The target is a DUF3284 domain-containing protein from Lactovum miscens: MKFKKTINAPQQYIFDKVIESVLFDIERSINRKLNAKVLQGFEYQKVISGRDASTIKIDEVTIPSVYAFSTETPTGYYTTRWEFKNVSEAQTEIFINESMKAKSLMQVTNNFIMRAFMQQAKKRSMQAMLDKMVESYKKGGA

The starting binder is a nanobody, numbered sequentially along its chain: QVQLVESGGGLVQVGGSLRLSCVVSGSTFSDSYVGWYRQAPGKRREMVADIGSDGDTNYAGSVKGRFTISRDNAKKTSYLQMNNVKPEDTGVYYCRLLYNGSYWGQGTQVTVSS

A model of the two together, with the target as the first chain:
Amino acid sequence: MKFKKTINAPQQYIFDKVIESVLFDIERSINRKLNAKVLQGFEYQKVISGRDASTIKIDEVTIPSVYAFSTETPTGYYTTRWEFKNVSEAQTEIFINESMKAKSLMQVTNNFIMRAFMQQAKKRSMQAMLDKMVESYKKGGA
Amino acid sequence: QVQLVESGGGLVQVGGSLRLSCVVSGSTFSDSYVGWYRQAPGKRREMVADIGSDGDTNYAGSVKGRFTISRDNAKKTSYLQMNNVKPEDTGVYYCRLLYNGSYWGQGTQVTVSS
Repeated sequence: MKFKKTINAPQQYIFDKVIESVLFDIERSINRKLNAKVLQGFEYQKVISGRDASTIKIDEVTIPSVYAFSTETPTGYYTTRWEFKNVSEAQTEIFINESMKAKSLMQVTNNFIMRAFMQQAKKRSMQAMLDKMVESYKKGGA
Repeated sequence: QVQLVESGGGLVQVGGSLRLSCVVSGSTFSDSYVGWYRQAPGKRREMVADIGSDGDTNYAGSVKGRFTISRDNAKKTSYLQMNNVKPEDTGVYYCRLLYNGSYWGQGTQVTVSS
């Protein structure tokens, strides 16, 4: 999946909000309070549903331009990379590249239709999150 | 420059004990996360234990109750106390520092003999 959007907020602001969300999710998932300085290299498990869990690795945190992580689930490996670039003082282009490798051929062939549906839902979720961050910036800055 | 030097590895009998040390230089230690990882032959490197700046600890299920991680901020040192060791604990043990990046030591061999 590839997702690209221009956001009406400065690069540092949006990057910080994304990292804030990551730190909040880690605290809620495993009750460990981190900060951005210790985030790169950190690994944790997050329960998906019932007994299923994923292992998340924070692969790169380059302030304020790159956030990348990897997720291992029972069925596959996912790698997600967020790249941030100012296009002006008040506008940031965000590029998100996500790839997936299934652990078996049977899972790949059986999940084609579901994968397309999940990608669309994921794009909507990412858009909603970014819209809230922009809203917070306008209220704080305006 | 950040350097991590592990020590205390060696041969240990099944059921025995061993203490590993990791001395850190060239970085702020007191605000860091320190982790111990291990790699058995033919396997991926796996987390064993970690300890946060506030002393909060986390352990892999396979070592919980047998291993204890600690830190001494004055000496910039982390310890991994390995008790009741098992053959599956054999491997190279690595210290890792998380602070403005991720840094690894060169590793120390632990071999558990029956």

All structures and binding changes here are computed, and none has been confirmed by measurement.

## Positions 99, 100 and 101

What do Tyr99→Ile, Asn100→Thr and Gly101→Ala do to the binder's CDR3, where Tyr99 rests against target Lys37, Asn100 shares a backbone hydrogen bond with it, and Gly101 grazes Lys37 and Gln40? The variant is predicted to bind far more weakly than the parent sequence, the best design so far. No reliable pose emerges, and no single substitution can be blamed.

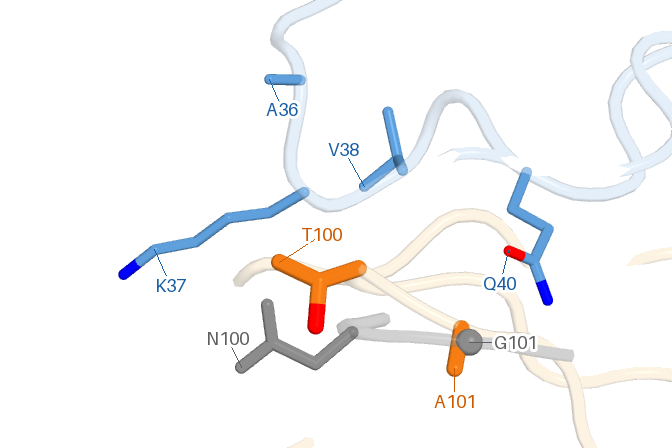
Asn100→Thr and Gly101→Ala are overlaid on the parent's pose near target Ala36, Lys37, Val38 and Gln40, with old side chains gray, new ones orange and target residues blue. The close-ups each come from a single predicted structure, whose polar contacts are dashed; the text counts only contacts that most of the models share.

## Position 31

Does Asp31→Ile matter, given that this CDR1 residue only brushes target Val38? The calculation strongly disfavors it and finds no dependable pose. So faint a contact does not explain the loss, though a greasy side chain may suit this spot poorly.

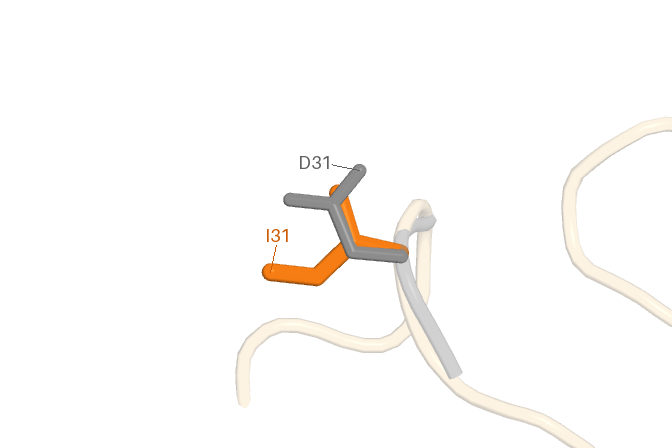
Asp31→Ile is overlaid on the parent's pose, with no target residue near enough to draw.

## Positions 98, 99 and 102

How do Leu98→Ile, Tyr99→Leu and Ser102→Asn fare, when Leu98 lies against target Val38, Gly41 and Phe42, Tyr99 against Lys37, and Ser102 skims Gln40 and Gly41? They come out far behind in the prediction. The pose is uncertain, perhaps because two neighboring packing residues change shape at once.

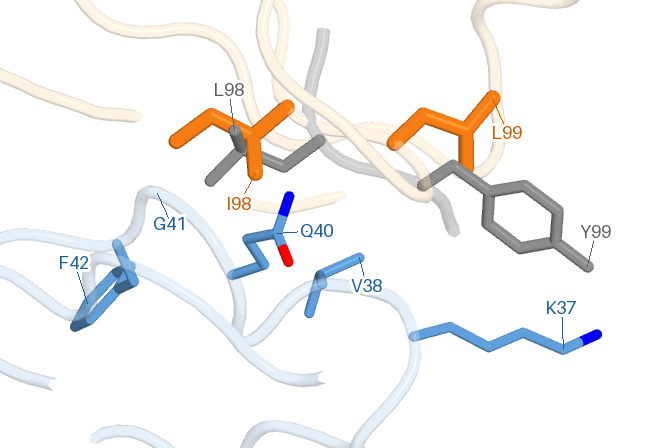
Leu98→Ile and Tyr99→Leu appear with target Lys37, Val38 and Gln40 to Phe42.

## Position 100

What follows from Asn100→Ser alone, where the binder's backbone hydrogen-bonds to that of target Lys37? It is expected to reduce affinity, and no convincing pose is found. Serine has the same backbone groups, so that bond alone cannot explain the result.

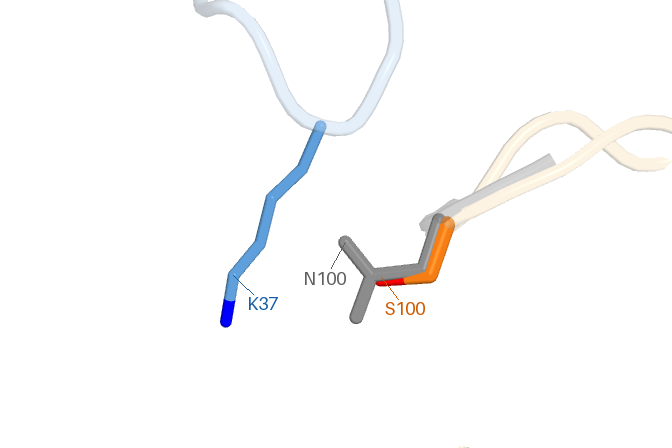
Asn100→Ser appears with target Lys37.

## Positions 58, 100 and 101

What about Asn58→Tyr in CDR2, which grazes target Arg32, together with Asn100→Trp and Gly101→Leu, both beside Lys37? Predicted binding is essentially unchanged, so the parent sequence stays. Trp100 keeps the backbone bond and leans on Lys37, while Tyr99 loses that contact, so the effects may cancel. Tyr58 and Leu101 hardly reach the target.

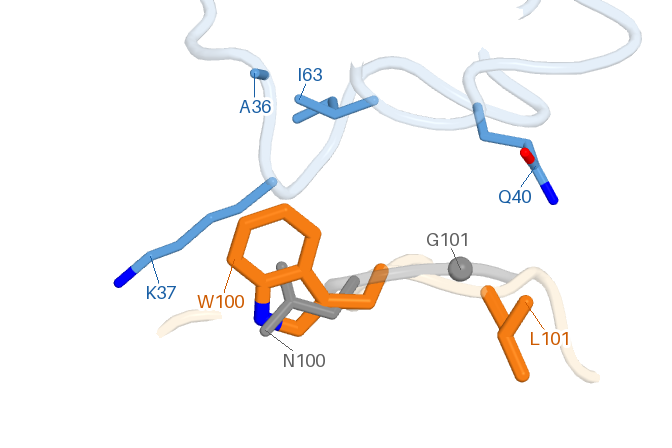
Asn100→Trp and Gly101→Leu appear with target Ala36, Lys37, Gln40 and Ile63.

## Position 33

What does Tyr33→Leu do in CDR1, where tyrosine hydrogen-bonds to target Arg32 and presses against Arg32, Leu34, Val38 and Phe42? This variant is predicted to bind more tightly and becomes the parent sequence. Leu33 retains only Val38 and Phe42, and binder Asp56 loses a backbone hydrogen bond to Arg32. Lost contacts do not explain a gain, but leucine may fit this hydrophobic pair more comfortably.

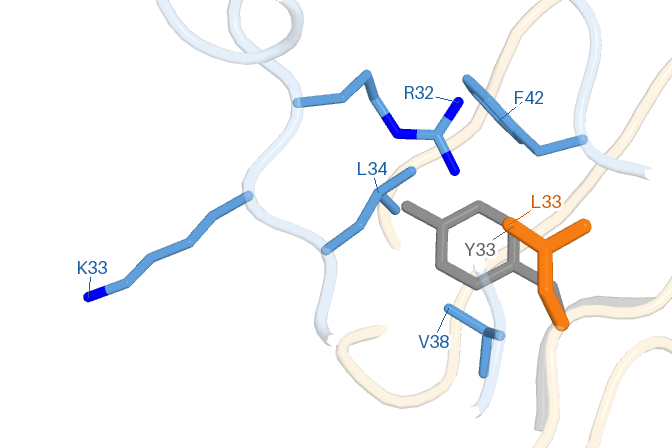
Tyr33→Leu appears with target Arg32 to Leu34, Val38 and Phe42.

## Positions 33 and 98

What happens with Leu33→Ala and Leu98→Asp, at the two leucines covering target Val38 and Phe42? The pair is heavily disfavored by the calculation, with no trustworthy pose. Shrinking one side chain and charging the other probably strips this nonpolar patch of its partners.

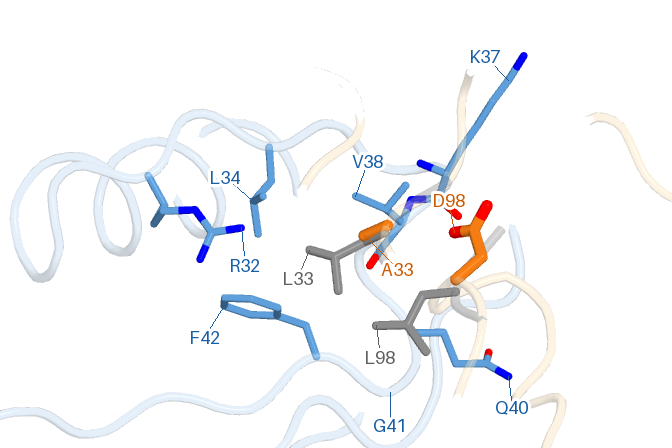
Leu33→Ala and Leu98→Asp are overlaid on the parent's pose near target Arg32, Leu34, Val38, Gly41 and Phe42.

## Asparagine at 98

How does Leu98→Asn, an amide of similar size, suit leucine's place against target Val38, Gly41 and Phe42? It comes out behind in the prediction. Asn98 still touches Val38 and hydrogen-bonds to the backbone of Val38 and Gln40, and binder Asp56 regains its backbone bond to Arg32. These bonds apparently cannot repay the lost packing on Gly41 and Phe42.

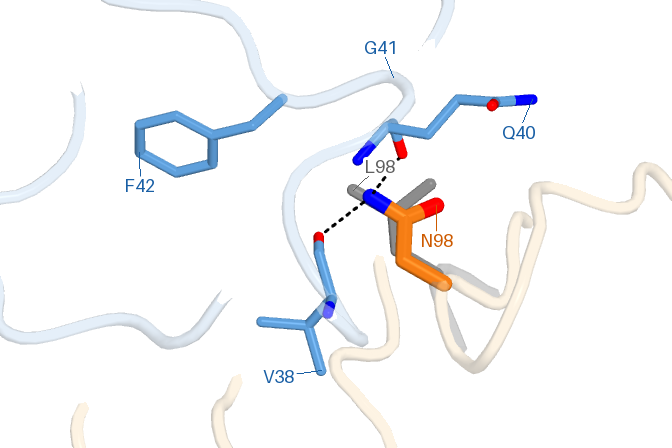
Leu98→Asn appears with target Val38 and Gln40 to Phe42.

## Glutamine at 98

How does Leu98→Gln, a longer amide, suit the same three target residues? Weaker binding is predicted. Gln98 touches Phe42 and hydrogen-bonds to the backbone of Glu43, and the pose shifts. The binder gains contacts with Asn31 and Arg32, but its Leu33 leaves Val38, its Arg44 loses a salt bridge to Glu72, and its Arg96 loses a hydrogen bond to Gly41. Leucine may help hold the nanobody in register.

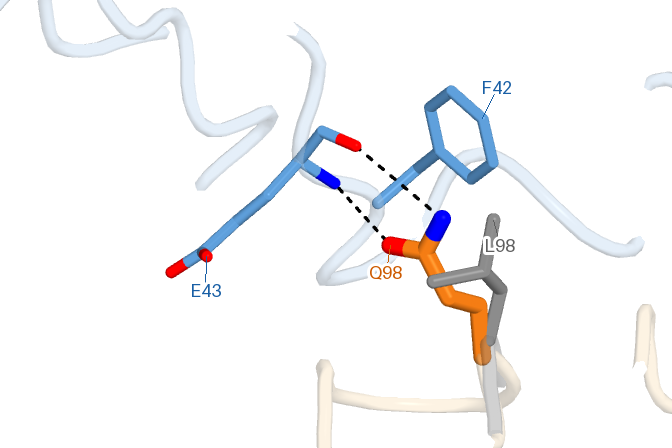
Leu98→Gln appears with target Phe42 and Glu43, the parent overlaid on the new pose.

## Isoleucine at 98

What does Leu98→Ile do, offering that same patch an equally hydrophobic isomer? It is expected to lower affinity. Ile98 reaches Val38 but no longer packs against Gly41 or Phe42, suggesting that shape matters as well as greasiness.

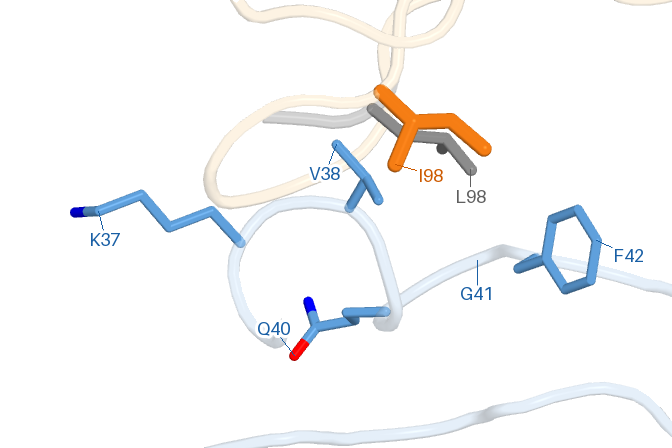
Leu98→Ile appears with target Lys37, Val38 and Gln40 to Phe42.

## Phenylalanine and serine

How do Leu33→Phe and Leu98→Ser fare where both leucines meet target Val38 and Phe42? The calculation disfavors them. Phe33 adds Leu34, Ser98 touches Val38 and hydrogen-bonds to the Gln40 backbone, and binder Ser102 settles against Gln40. Position 98 again gives up Gly41 and Phe42, a likely cost, though neither substitution is isolated.

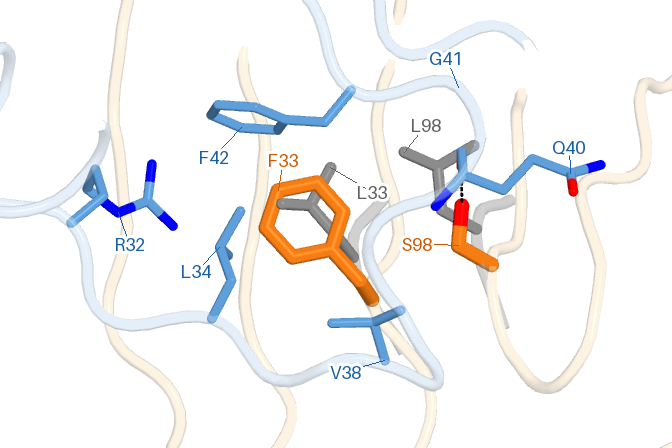
Leu33→Phe and Leu98→Ser appear with target Arg32, Leu34, Val38 and Gln40 to Phe42.

## Positions 31, 56 and 100

What comes of Asp31→Glu, Asp56→Ser and Asn100→Trp, where Asp31 brushes target Val38, Asp56 in CDR2 forms a salt bridge with Arg32, and Asn100 lies along Lys37? Together they are expected to enhance affinity, and all three enter the parent sequence. The longer Glu31 forms a salt bridge with Lys37, and Ser56 hydrogen-bonds to Arg32. Trp100 keeps the backbone bond while spreading over Ala36, Lys37 and Ile63. The new charge pair and broader packing may both help, but the credit cannot be divided.

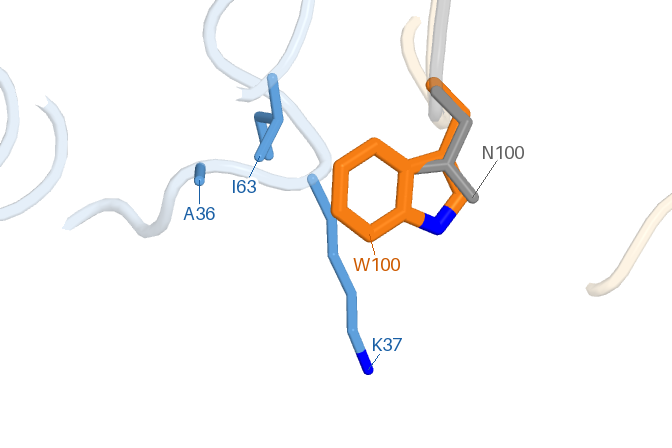
Asn100→Trp appears with target Ala36, Lys37 and Ile63.

## Positions 98 and 99

What is the effect of Leu98→Arg and Tyr99→Phe, which rest on the target's Val38 patch and Lys37 respectively? Much weaker binding is predicted, without a credible pose. A charge on the nonpolar patch is a plausible cause, although the missing tyrosine hydroxyl could contribute.

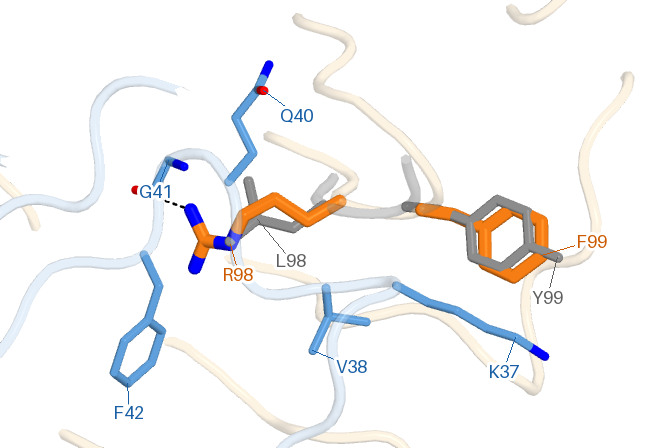
Leu98→Arg and Tyr99→Phe appear with target Lys37, Val38 and Gln40 to Phe42.

## Positions 98 and 100

What if Leu98→Thr and Trp100→Asp replace the side chains covering target Val38, Gly41 and Phe42, and Ala36, Lys37 and Ile63? The variant falls far behind in the prediction. Thr98 holds only Val38, and Asp100 only Lys37, backbone bond included. Binder Glu31 loses its salt bridge, while Asn58 gains a hydrogen bond to the target's Glu43 backbone. Reduced nonpolar coverage probably outweighs that gain.

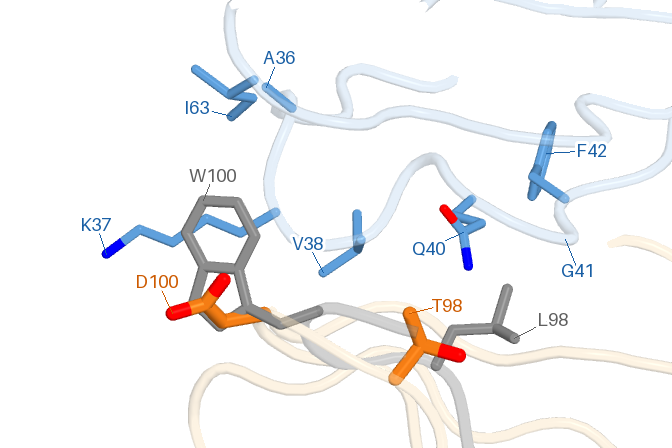
Leu98→Thr and Trp100→Asp appear with target Ala36 to Val38, Gln40 to Phe42 and Ile63.

## Positions 31, 51 and 98

How do Glu31→Ile, Ile51→Val and Leu98→Gln fare, when Glu31 pairs with target Lys37, Ile51 in CDR2 grazes Arg32, and Leu98 covers the Val38 patch? They are strongly disfavored by the calculation, and no pose is dependable. Isoleucine cannot form the salt bridge, and Ile31 and Gln98 each fared poorly alone, so Val51 need not be responsible.

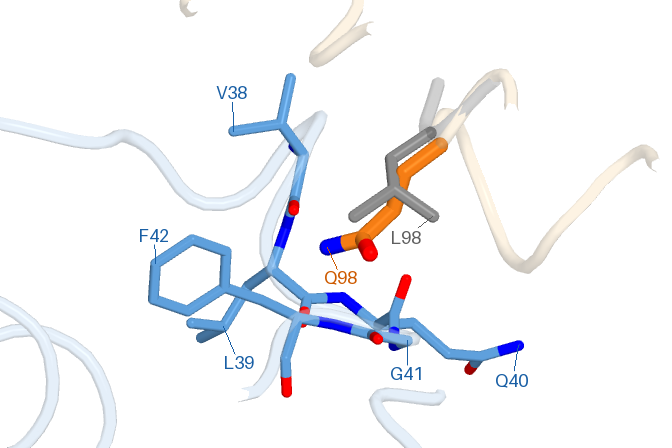
Leu98→Gln is overlaid on the parent's pose near target Val38 to Phe42.

## Positions 33, 56 and 100

What do Leu33→Asp, Ser56→Gln and Trp100→Gln do, given that Leu33 meets target Val38 and Phe42, Ser56 bonds to Arg32, and Trp100 spans Ala36, Lys37 and Ile63? They are expected to reduce affinity sharply. No reliable pose remains, plausibly because two hydrophobic contacts turn polar together.

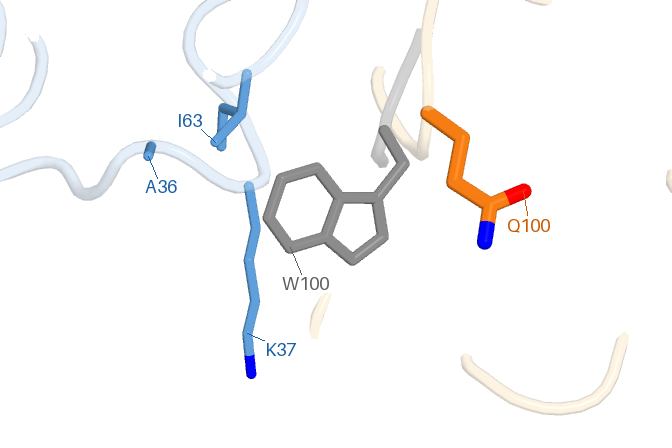
Trp100→Gln is overlaid on the parent's pose near target Ala36, Lys37 and Ile63.

## Positions 58 and 102

What results from Asn58→Trp and Ser102→Ala, where Asn58 grazes target Arg32 and Ser102 has no steady contact? The variant comes out ahead in the prediction and becomes the parent sequence. Trp58 lies against Arg32, Ala102 skims Gln40 and Gly41, and binder Arg96 stops packing on Gly41. A broad aromatic ring suits arginine's flat, charged end and may explain the gain, though it is not tested alone.

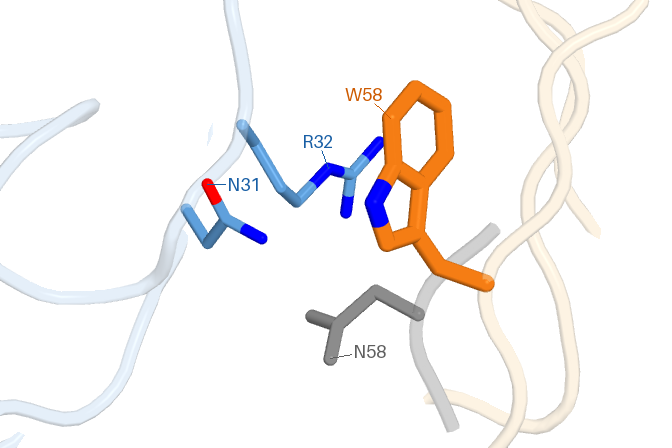
Asn58→Trp appears with target Asn31 and Arg32.

## What the predictions favor

The best design carries Asp31→Glu, Tyr33→Leu, Asp56→Ser, Asn58→Trp, Asn100→Trp and Ser102→Ala: QVQLVESGGGLVQVGGSLRLSCVVSGSTFSESLVGWYRQAPGKRREMVADIGSDGSTWYAGSVKGRFTISRDNAKKTSYLQMNNVKPEDTGVYYCRLLYWGAYWGQGTQVTVSS

It is predicted to bind far more tightly than the start, with moderate confidence in its interface.

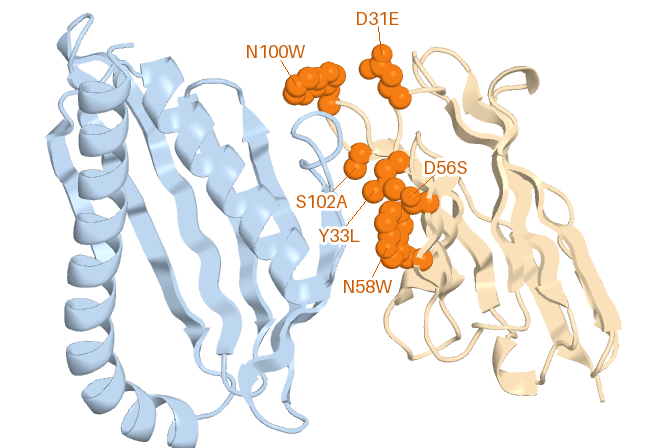
The final complex shows the target in pale blue, the binder in pale orange and the changed side chains as orange spheres.

The predictions favor leucines at binder positions 33 and 98 over target Val38 and Phe42, with Leu98 also covering Gly41. Around target Lys37, they favor Glu31 for a salt bridge, Tyr99 for packing, and Trp100, which keeps the backbone hydrogen bond and reaches Ala36 and Ile63. Target Arg32 is met by the binder's acidic Asp50 and aromatic Trp58, and target Glu72 by framework Arg44, although Asp50 and Arg44 were never varied.

The calculations argue against isoleucine at 31, serine at 100, and polar residues or even isoleucine at 98. Variants with alanine or aspartate at 33, or without tyrosine at 99, also fare poorly, though always alongside other substitutions. Above all, the predictions discourage trading Leu98's close nonpolar fit for extra hydrogen bonds.